# Mutations in a minibinder against a Knr4/Smi1-like protein

The target was a Knr4/Smi1-like domain-containing protein from Bacteroidota.

Target sequence: MITIEKTIKELSKFSNQILEFNKPVEPVLIKEFENKYGLTLPNDYKFLLETTNGFSLIGTRVLGLHGNENIDSLEMVYKFEHFEVINPQPTYLIPFCNDGRGNFYCFDTLKQSKDGNSCSIVFWQSDIDYSNQEPEIVNENLSDWIDEVVIQWTLEDYDYDGNEK

Starting binder sequence: MSEEKTIQEQYVEQMEKFLELLRKRFGNDPYFKEKEALLYILQFLDLDDEEAKEIVKKMQQLKRILLAGGATGNPDYASFLARKRRRRRR

Modelled complex:
Amino acid sequence: MITIEKTIKELSKFSNQILEFNKPVEPVLIKEFENKYGLTLPNDYKFLLETTNGFSLIGTRVLGLHGNENIDSLEMVYKFEHFEVINPQPTYLIPFCNDGRGNFYCFDTLKQSKDGNSCSIVFWQSDIDYSNQEPEIVNENLSDWIDEVVIQWTLEDYDYDGNEK
Amino acid sequence: MSEEKTIQEQYVEQMEKFLELLRKRFGNDPYFKEKEALLYILQFLDLDDEEAKEIVKKMQQLKRILLAGGATGNPDYASFLARKRRRRRR
């Protein structure tokens, strides 16, 4: 919790020209998603949703819960990637960020932290056959992923005001 | 000039007609019906099961890409993460 809170605070330093936050999630949407799929969202992700229901920075979008009417929501992406595509993800993966090429950063809910608040982040490539391999583990938790992949990768090419370097 | 369509152009025209018919018939659930509709159309191309599956995989990948690009609202940003990841792998 403290680590995700500090990471959100760092994220909020970016200009509203390139950073878009949302209203906090309605708690019923968390319960409905978890009940529908028989899973528990990571506590650090729930903290993020309760602070901002997903967000975008430049071309990076972290999904939120918006009900079944929003095609760019965790609900619709989870349904598509697990039940409608010809090569579905294992159900214990939760895809929370499309990399822009149709590959996903996912929570691996089978790889929880010692304190139980986070999951490892894996990179799922939608056209790879995983029958004899596992998706790459890219970060140990959501806070590290946001700090590296969202914040630091953006700062390599843009400043906090969104000016390209 | 006599206009002879290639076999490829004939298939594209027939596929477009079938897609229009399928949209009229199945248009209330595009995610669920889209896979079924695509597999149905591909049966008319005399493909074996593996060829049909590969085409469906590619069309679903294109859908993922288009949805991600539309959601960003800026095509210059659409593949930012993928480009950053690719640089790190090399």
């Amino acid at each position: 919790m403290i680590t995700i809170e500090k990471t959100i605070k760092e994220l909020s330093k970016f200009s509203n020209q390139i950073l878009e936050f949302n209203k906090p999630v309605e708690p019923v949407l968390i319960k409905e998603f978890e009940n529908k799929y028989g899973l528990t969202l990571p506590n650090d992700y729930k903290f993020l949703l309760e602070t901002t229901n997903g967000f975008s920075l430049i071309g990076t979008r972290v999904l939120g819960l918006h009900g079944n009417e929003n095609i760019d929501s965790l609900e619709m992406v989870y349904k598509f990637e697990h039940f409608e595509v010809i090569n579905p993800q294992p159900t214990y993966l939760i895809p929370f960020c499309n990399d822009g090429r149709g590959n996903f950063y996912c929570f691996d809910t089978l790889k929880q932290s010692k304190d139980g608040n986070s999951c490892s982040i894996v990179f799922w490539q939608s056209d790879i056959d995983y029958s004899n391999q596992e998706p790459e583990i890219v970060n140990e938790n959501l806070s590290d992923w946001i700090d590296e992949v969202v914040i630091q990768w953006t700062l390599e090419d843009y400043d906090y005001d969104g000016n390209e370097k | 000039m006599s206009e002879e369509k290639t076999i490829q152009e004939q298939y594209v025209e027939q596929m477009e007609k079938f897609l229009e018919l399928l949209r009229k018939r199945f248009g209330n659930d595009p995610y669920f019906k889209e896979k079924e509709a695509l597999l149905y159309i591909l049966q008319f191309l005399d493909l074996d099961d593996e060829e049909a599956k590969e085409i469906v995989k590619k069309m679903q990948q294109l859908k993922r890409i288009l949805l991600a690009g539309g959601a960003t609202g800026n095509p210059d940003y659409a593949s930012f993460l993928a480009r950053k990841r690719r640089r790190r792998r090399r």

All structures and binding outcomes described here were predicted by computation, and none was measured experimentally.

## Asp29 to Trp and Arg64 to Asn

With Asp29 to Trp and Arg64 to Asn on the binder, predicted affinity fell far below that of the starting design, which remained the baseline. Arg64, in helix 4, had formed a salt bridge with target Glu81, lain against Gly102, Phe104 and Ser126, and made a backbone hydrogen bond to Asn98. The binder's loop residue Asp29 had made no lasting contact. The candidate could not be placed reliably on the target. A short, neutral asparagine probably could not replace the arginine, although neither mutation was tested alone.

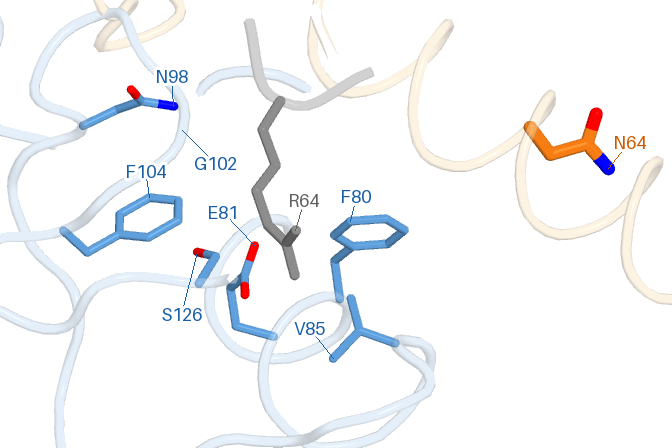
Arg64 to Asn, overlaid on the earlier pose, with the old side chain gray, the new one orange, and target residues including Glu81, Asn98 and Phe104 blue. Each close-up shows one of several predicted models, with close polar atoms joined by dashes; a bond that most other predictions lack is treated as absent in the text.

## Gly70 to Phe and Asp76 to Glu

The predicted consequence of Gly70 to Phe and Asp76 to Glu was improved binding, and this candidate became the baseline. Neither position, in helices 4 and 5 respectively, touched the target consistently before or after, although binder Leu21 gained packing against target Ile71. Replacing glycine and aspartate may have steadied the helices, but direct contacts did not explain the gain.

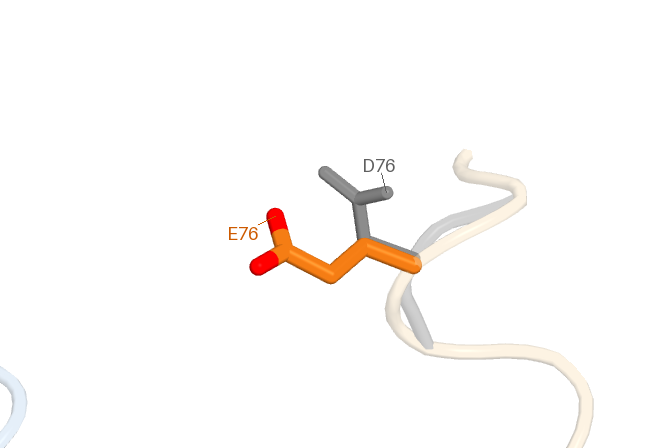
Asp76 to Glu, with no target residue near enough to be drawn.

## Leu67 to Ile and Leu81 to Phe

Modeling suggested that, upon Leu67 to Ile and Leu81 to Phe, the binder lost much of its affinity, so the baseline stood. In helix 4, Leu67 had touched target Ile71, Asp72 and Met76, whereas isoleucine reached only Asp72. In helix 5, Phe81 kept the leucine's contacts with target Thr60, Asp99, Tyr105 and Trp153 and added Cys97 and Val149. However, the backbone hydrogen bond between binder Ala82 and target Asp99 disappeared, perhaps because the larger ring displaced the helix.

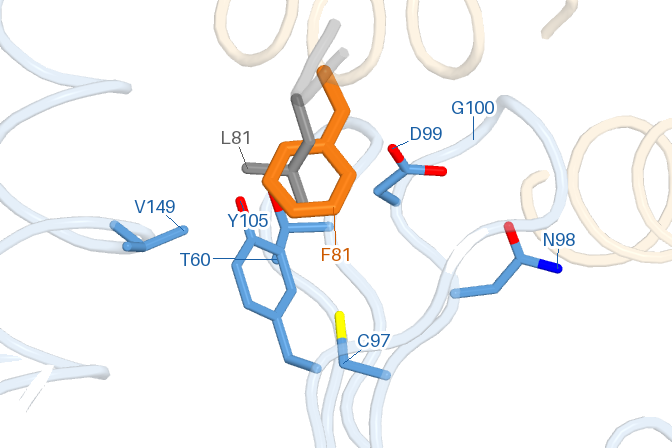
Leu81 to Phe among target residues including Thr60, Cys97, Asp99, Tyr105 and Val149.

## Phe26 to Leu and Ala78 to Pro

Phe26 to Leu with Ala78 to Pro was expected to weaken binding and was not retained. Position 26, in helix 2, lost its glancing contact with target Ile71, while Pro78, like the alanine, only grazed the target loop around Gly100. Binder Tyr77 gained contact with target Gly59, but binder Leu21 and Phe80 parted from target Ile71 and Ile58, respectively. Proline lacks a backbone amide hydrogen and may have distorted helix 5.

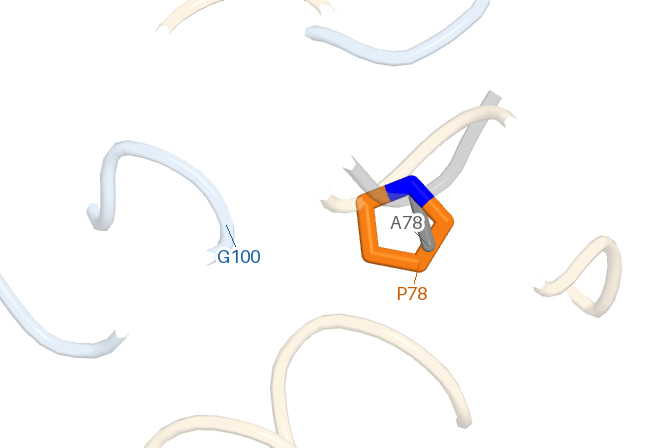
Ala78 to Pro beside target Gly100.

## Arg85 to Val and Arg89 to Lys

Computed binding was essentially unaltered for Arg85 to Val with Arg89 to Lys, and the baseline was kept. Both helix 5 arginines gave up salt bridges with target Glu136. Val85 still met target Phe123 and exchanged Trp153 for Asp99 and Tyr105, while binder Lys89 only brushed Phe123. The new packing may have offset the lost charge pairing.

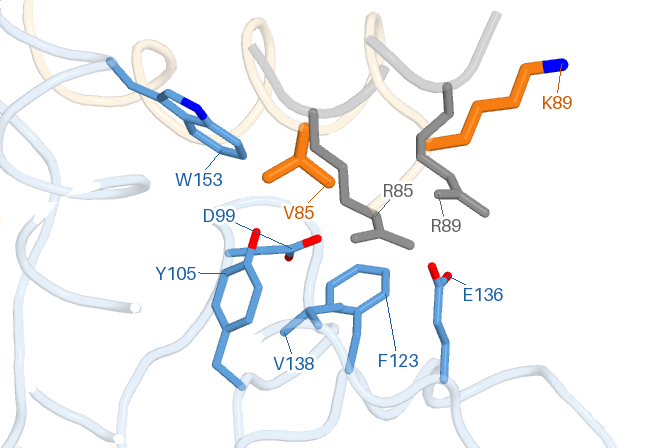
Arg85 to Val and Arg89 to Lys with target Asp99, Tyr105, Phe123, Glu136, Val138 and Trp153.

## Leu81 to Tyr and Arg85 to Lys

With Leu81 to Tyr and Arg85 to Lys on the binder, predicted affinity decreased sharply, and the candidate was discarded. Neither new side chain held on to the target, so their packing around target Trp153 and the salt bridge from position 85 to target Glu136 vanished. Binder Phe80 also left target Ile58 and Thr154, suggesting that helix 5 had been unseated.

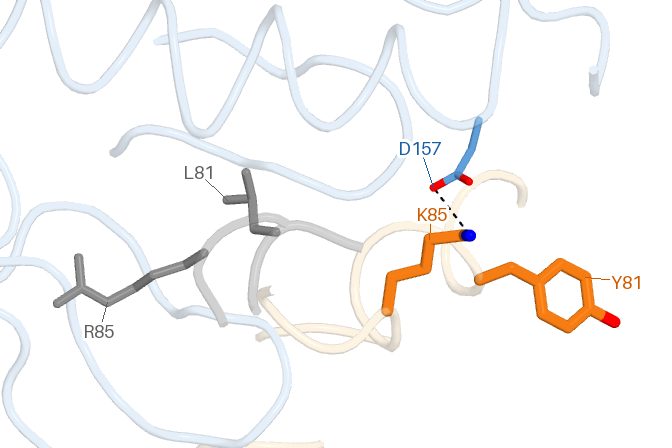
Leu81 to Tyr and Arg85 to Lys near target Asp157, with the old binder overlaid on the new pose.

## Leu67 to Arg, Ser79 to Gly, Phe80 to Tyr and Arg88 to Lys

For Leu67 to Arg, Ser79 to Gly, Phe80 to Tyr and Arg88 to Lys, the predicted consequence was improved binding, and all were carried forward. Tyr80 preserved ring packing against target Ile58, Asp157 and Tyr158 and added hydrogen bonds to Asp157 and the Trp153 backbone. Binder Arg87 also gained a salt bridge with target Asp157.

Arg67 retained only target Met76, Gly79 skimmed target Asp99 and Gly100, and Lys88 reproduced the arginine's contacts with target Trp153 and Glu156. The tyrosine hydroxyl plausibly suited this partly acidic patch, but its contribution was not isolated.

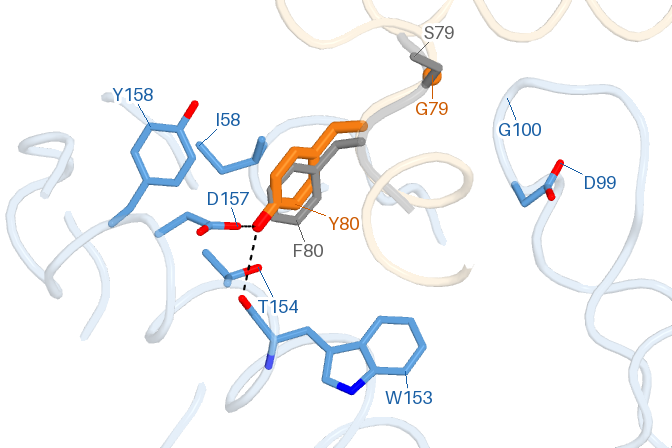
Phe80 to Tyr and Ser79 to Gly with target residues including Ile58, Asp99, Trp153, Asp157 and Tyr158.

## Phe18 to His and Leu45 to Ala

Modeling suggested that the binder gained affinity upon Phe18 to His and Leu45 to Ala, and both entered the baseline. These loop positions had no persistent target contact in either form, so the effect was presumably indirect. Binder Tyr31 now packed against and hydrogen-bonded to target Arg101, while binder Arg86 no longer sat near that like charge. Binder Arg67 also reached target Asp72.

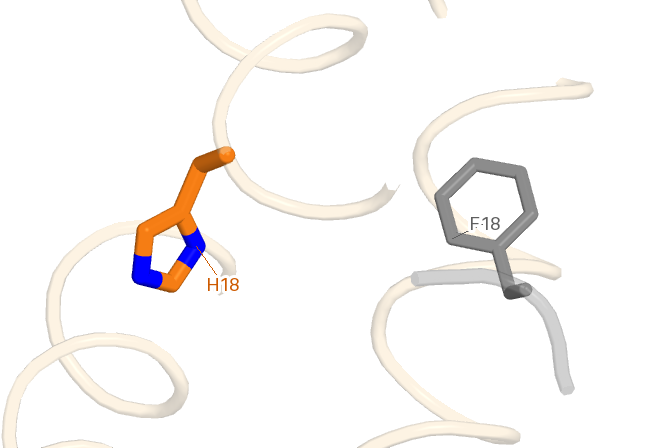
Phe18 to His, with the old binder overlaid on the new pose and no target residue close enough to draw.

## Leu81 to Tyr

Leu81 to Tyr alone was expected to weaken binding, so leucine stayed. The tyrosine kept target Thr60 and Trp153, reached Gly59 and hydrogen-bonded to Thr154, but relinquished Asp99 and Tyr105. Binder Tyr31 also lost hold of target Arg101. Together with the earlier aromatic substitutions at position 81, this suggested a site better shaped for leucine than for a ring, even one offering a hydrogen bond.

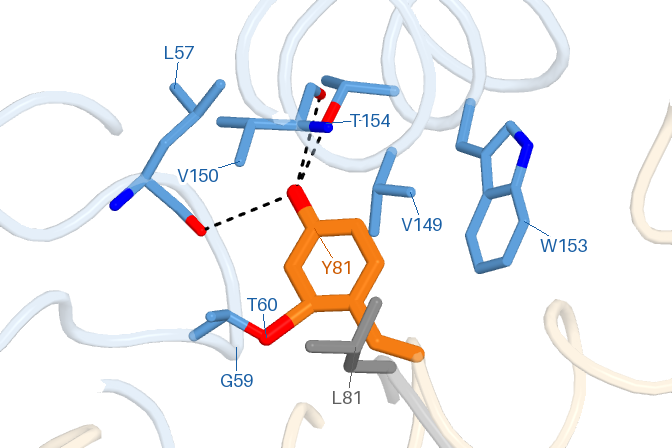
Leu81 to Tyr with target residues including Gly59, Thr60, Trp153 and Thr154.

## Gln61 to Glu and Ile65 to Ala

Much weaker binding was computed for Gln61 to Glu with Ile65 to Ala, and neither was kept. In helix 4, Gln61 had hydrogen-bonded to the backbone of target Arg101, and binder Ile65 had rested against the same residue. Glu61 made no stable contact, and Ala65 scarcely reached target Gly100. Glutamate cannot donate a hydrogen bond as glutamine does, and alanine offers little packing surface, so either could have loosened the hold on this target loop.

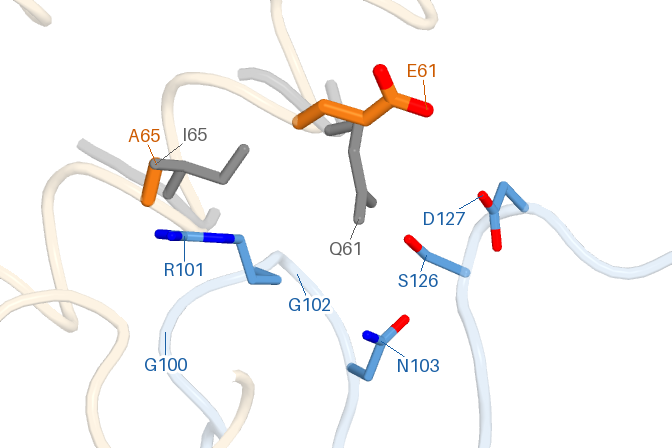
Gln61 to Glu and Ile65 to Ala with target residues including Gly100, Arg101 and Gly102.

## Tyr31 to Trp, Arg64 to His, Gly79 to Lys and Lys88 to Pro

With Tyr31 to Trp, Arg64 to His, Gly79 to Lys and Lys88 to Pro, predicted affinity dropped far below the baseline, which was retained. No dependable binding arrangement emerged. The mutations removed the side chains that had formed salt bridges from positions 64 and 88 to target Glu81 and Glu156, altered a helix 3 partner of target Arg101, and put both bulk and proline into helix 5. The result again pointed to Arg64 without isolating it.

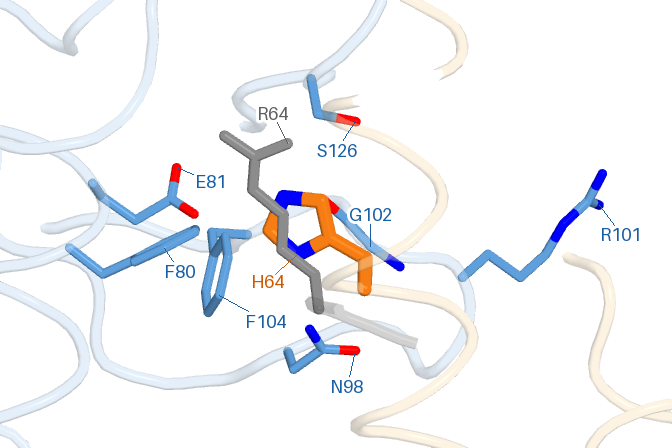
Arg64 to His with target residues including Glu81, Asn98, Phe104 and Ser126.

## Tyr77 to Glu

The predicted consequence of Tyr77 to Glu was improved binding, and the candidate became the baseline. This helix 5 tyrosine had leaned on target Ile58, whereas glutamate only grazed Gly59. Elsewhere, binder Pro75 and Glu76 gained backbone hydrogen bonds to target Arg101, and binder Phe70 settled against target Ile71, although binder Ala71 lost its packing. The benefit therefore seemed to come from a repositioning of neighboring residues.

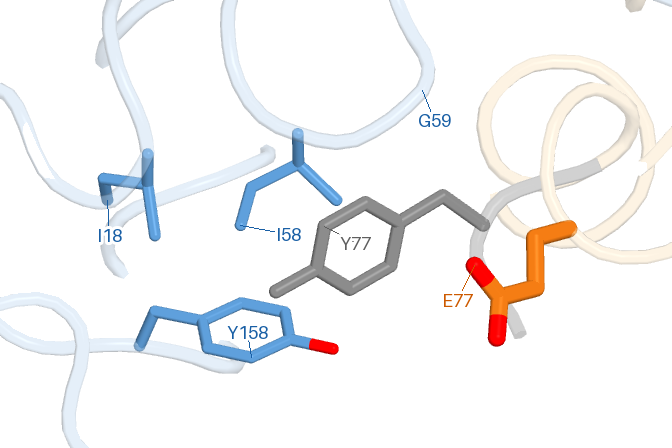
Tyr77 to Glu with target Ile18, Ile58, Gly59 and Tyr158.

## Lys53 to Glu and Lys63 to Ile

Modeling suggested that the binder lost affinity upon Lys53 to Glu and Lys63 to Ile, so both lysines stayed. These helix 4 positions still touched target Ile86 and Phe80, respectively. Binder His18 gained contacts with target Phe80 and Glu84, but hydrogen bonds from binder Tyr31 and Pro75 to target Arg101 were lost, which may have mattered more.

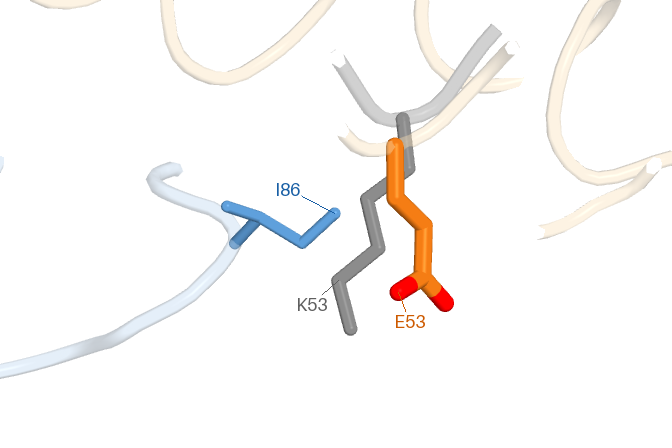
Lys53 to Glu beside target Ile86.

## Asp48 to Ser and Lys63 to Ile

Asp48 to Ser with Lys63 to Ile was expected to weaken binding and was set aside. Loop position 48 made no sustained contact either way, and Ile63 still met target Phe80. Binder Tyr31, Pro75 and Glu76 lost hydrogen bonds to target Arg101. As the mutation shared with the preceding candidate, Lys63 to Ile was the likelier cause, possibly through its branching or loss of charge, but it was never tested alone.

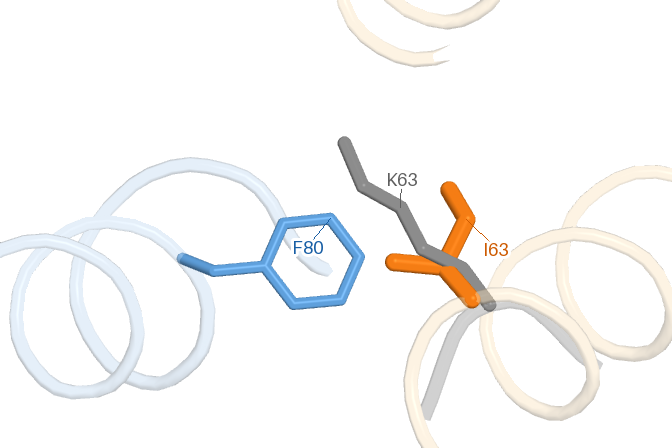
Lys63 to Ile beside target Phe80.

## Leu21 to Met

Computed binding was about the same for Leu21 to Met, leaving the baseline in place. This helix 2 position lost its packing against target Ile71, while binder His18 gained contact with target Phe80. The leucine's contact thus appeared minor or readily compensated.

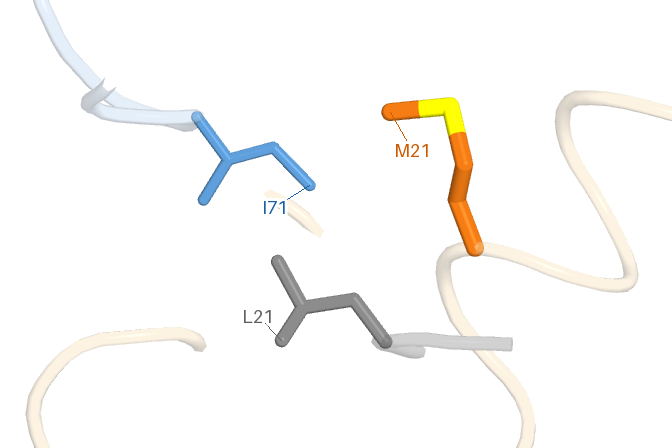
Leu21 to Met near target Ile71.

## His18 to Phe, Asn28 to Asp, Gln61 to Asn and Ala71 to Glu

With His18 to Phe, Asn28 to Asp, Gln61 to Asn and Ala71 to Glu, predicted affinity decreased greatly, and the baseline stood. Asn61 preserved the hydrogen bond to the target Arg101 backbone, and loop position 28 remained uninvolved. However, binder residues 18 and 67 lost contact with target Ile71, and binder Arg64 lost its hydrogen bond to target Ser126. Binder Glu71 brushed target Asp72, so charge repulsion may have contributed.

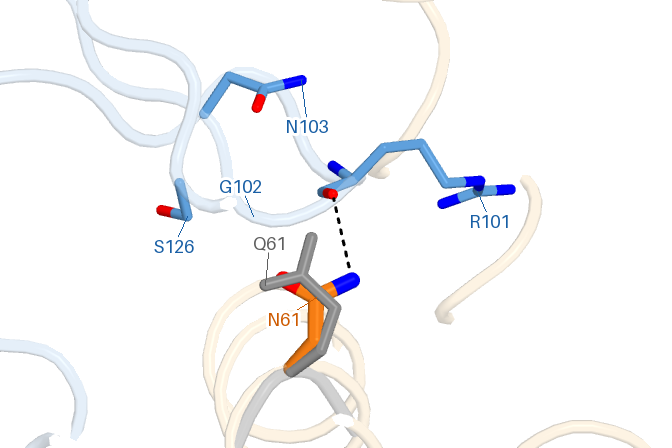
Gln61 to Asn with target Arg101, Gly102, Asn103 and Ser126.

## The resulting design and the target's preferences

The best design overall was the candidate that introduced Tyr77 to Glu. It also carried Phe18 to His, Leu45 to Ala, Leu67 to Arg, Gly70 to Phe, Asp76 to Glu, Ser79 to Gly, Phe80 to Tyr and Arg88 to Lys. It was predicted to bind far better than the starting design, with a confidently modeled interface.

Final binder sequence: MSEEKTIQEQYVEQMEKHLELLRKRFGNDPYFKEKEALLYILQFADLDDEEAKEIVKKMQQLKRILRAGFATGNPEEAGYLARKRRRKRR

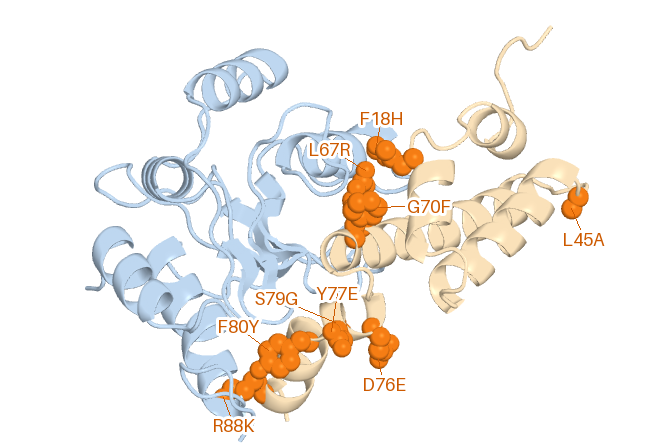
The final complex, with the target pale blue, the binder pale orange and side chains that differ from the start shown as orange spheres.

The predictions favored an interface carried by binder helices 4 and 5. In helix 4, they favored a long, positive Arg64 against target Glu81, and a hydrogen-bond donor at 61 with a sizeable hydrophobic residue at 65 against target Arg101, although this evidence came from combined mutations. Further hydrogen bonds to Arg101 from binder Tyr31, Pro75 and Glu76 accompanied gains, as did packing against target Ile71.

In helix 5, the predictions favored an aliphatic Leu81 beside target Tyr105 and Trp153, and a hydrogen-bonding Tyr80 beside target Asp157. Basic binder residues at 84, 85 and 87 to 89 paired with target Glu136, Glu156 and Asp157, though the Glu136 bridges appeared replaceable. The predictions disfavored aromatic rings at binder position 81 and, less certainly, shorter side chains at 64, isoleucine at 63, glutamate at 61 or 71, and proline at 78 or 88.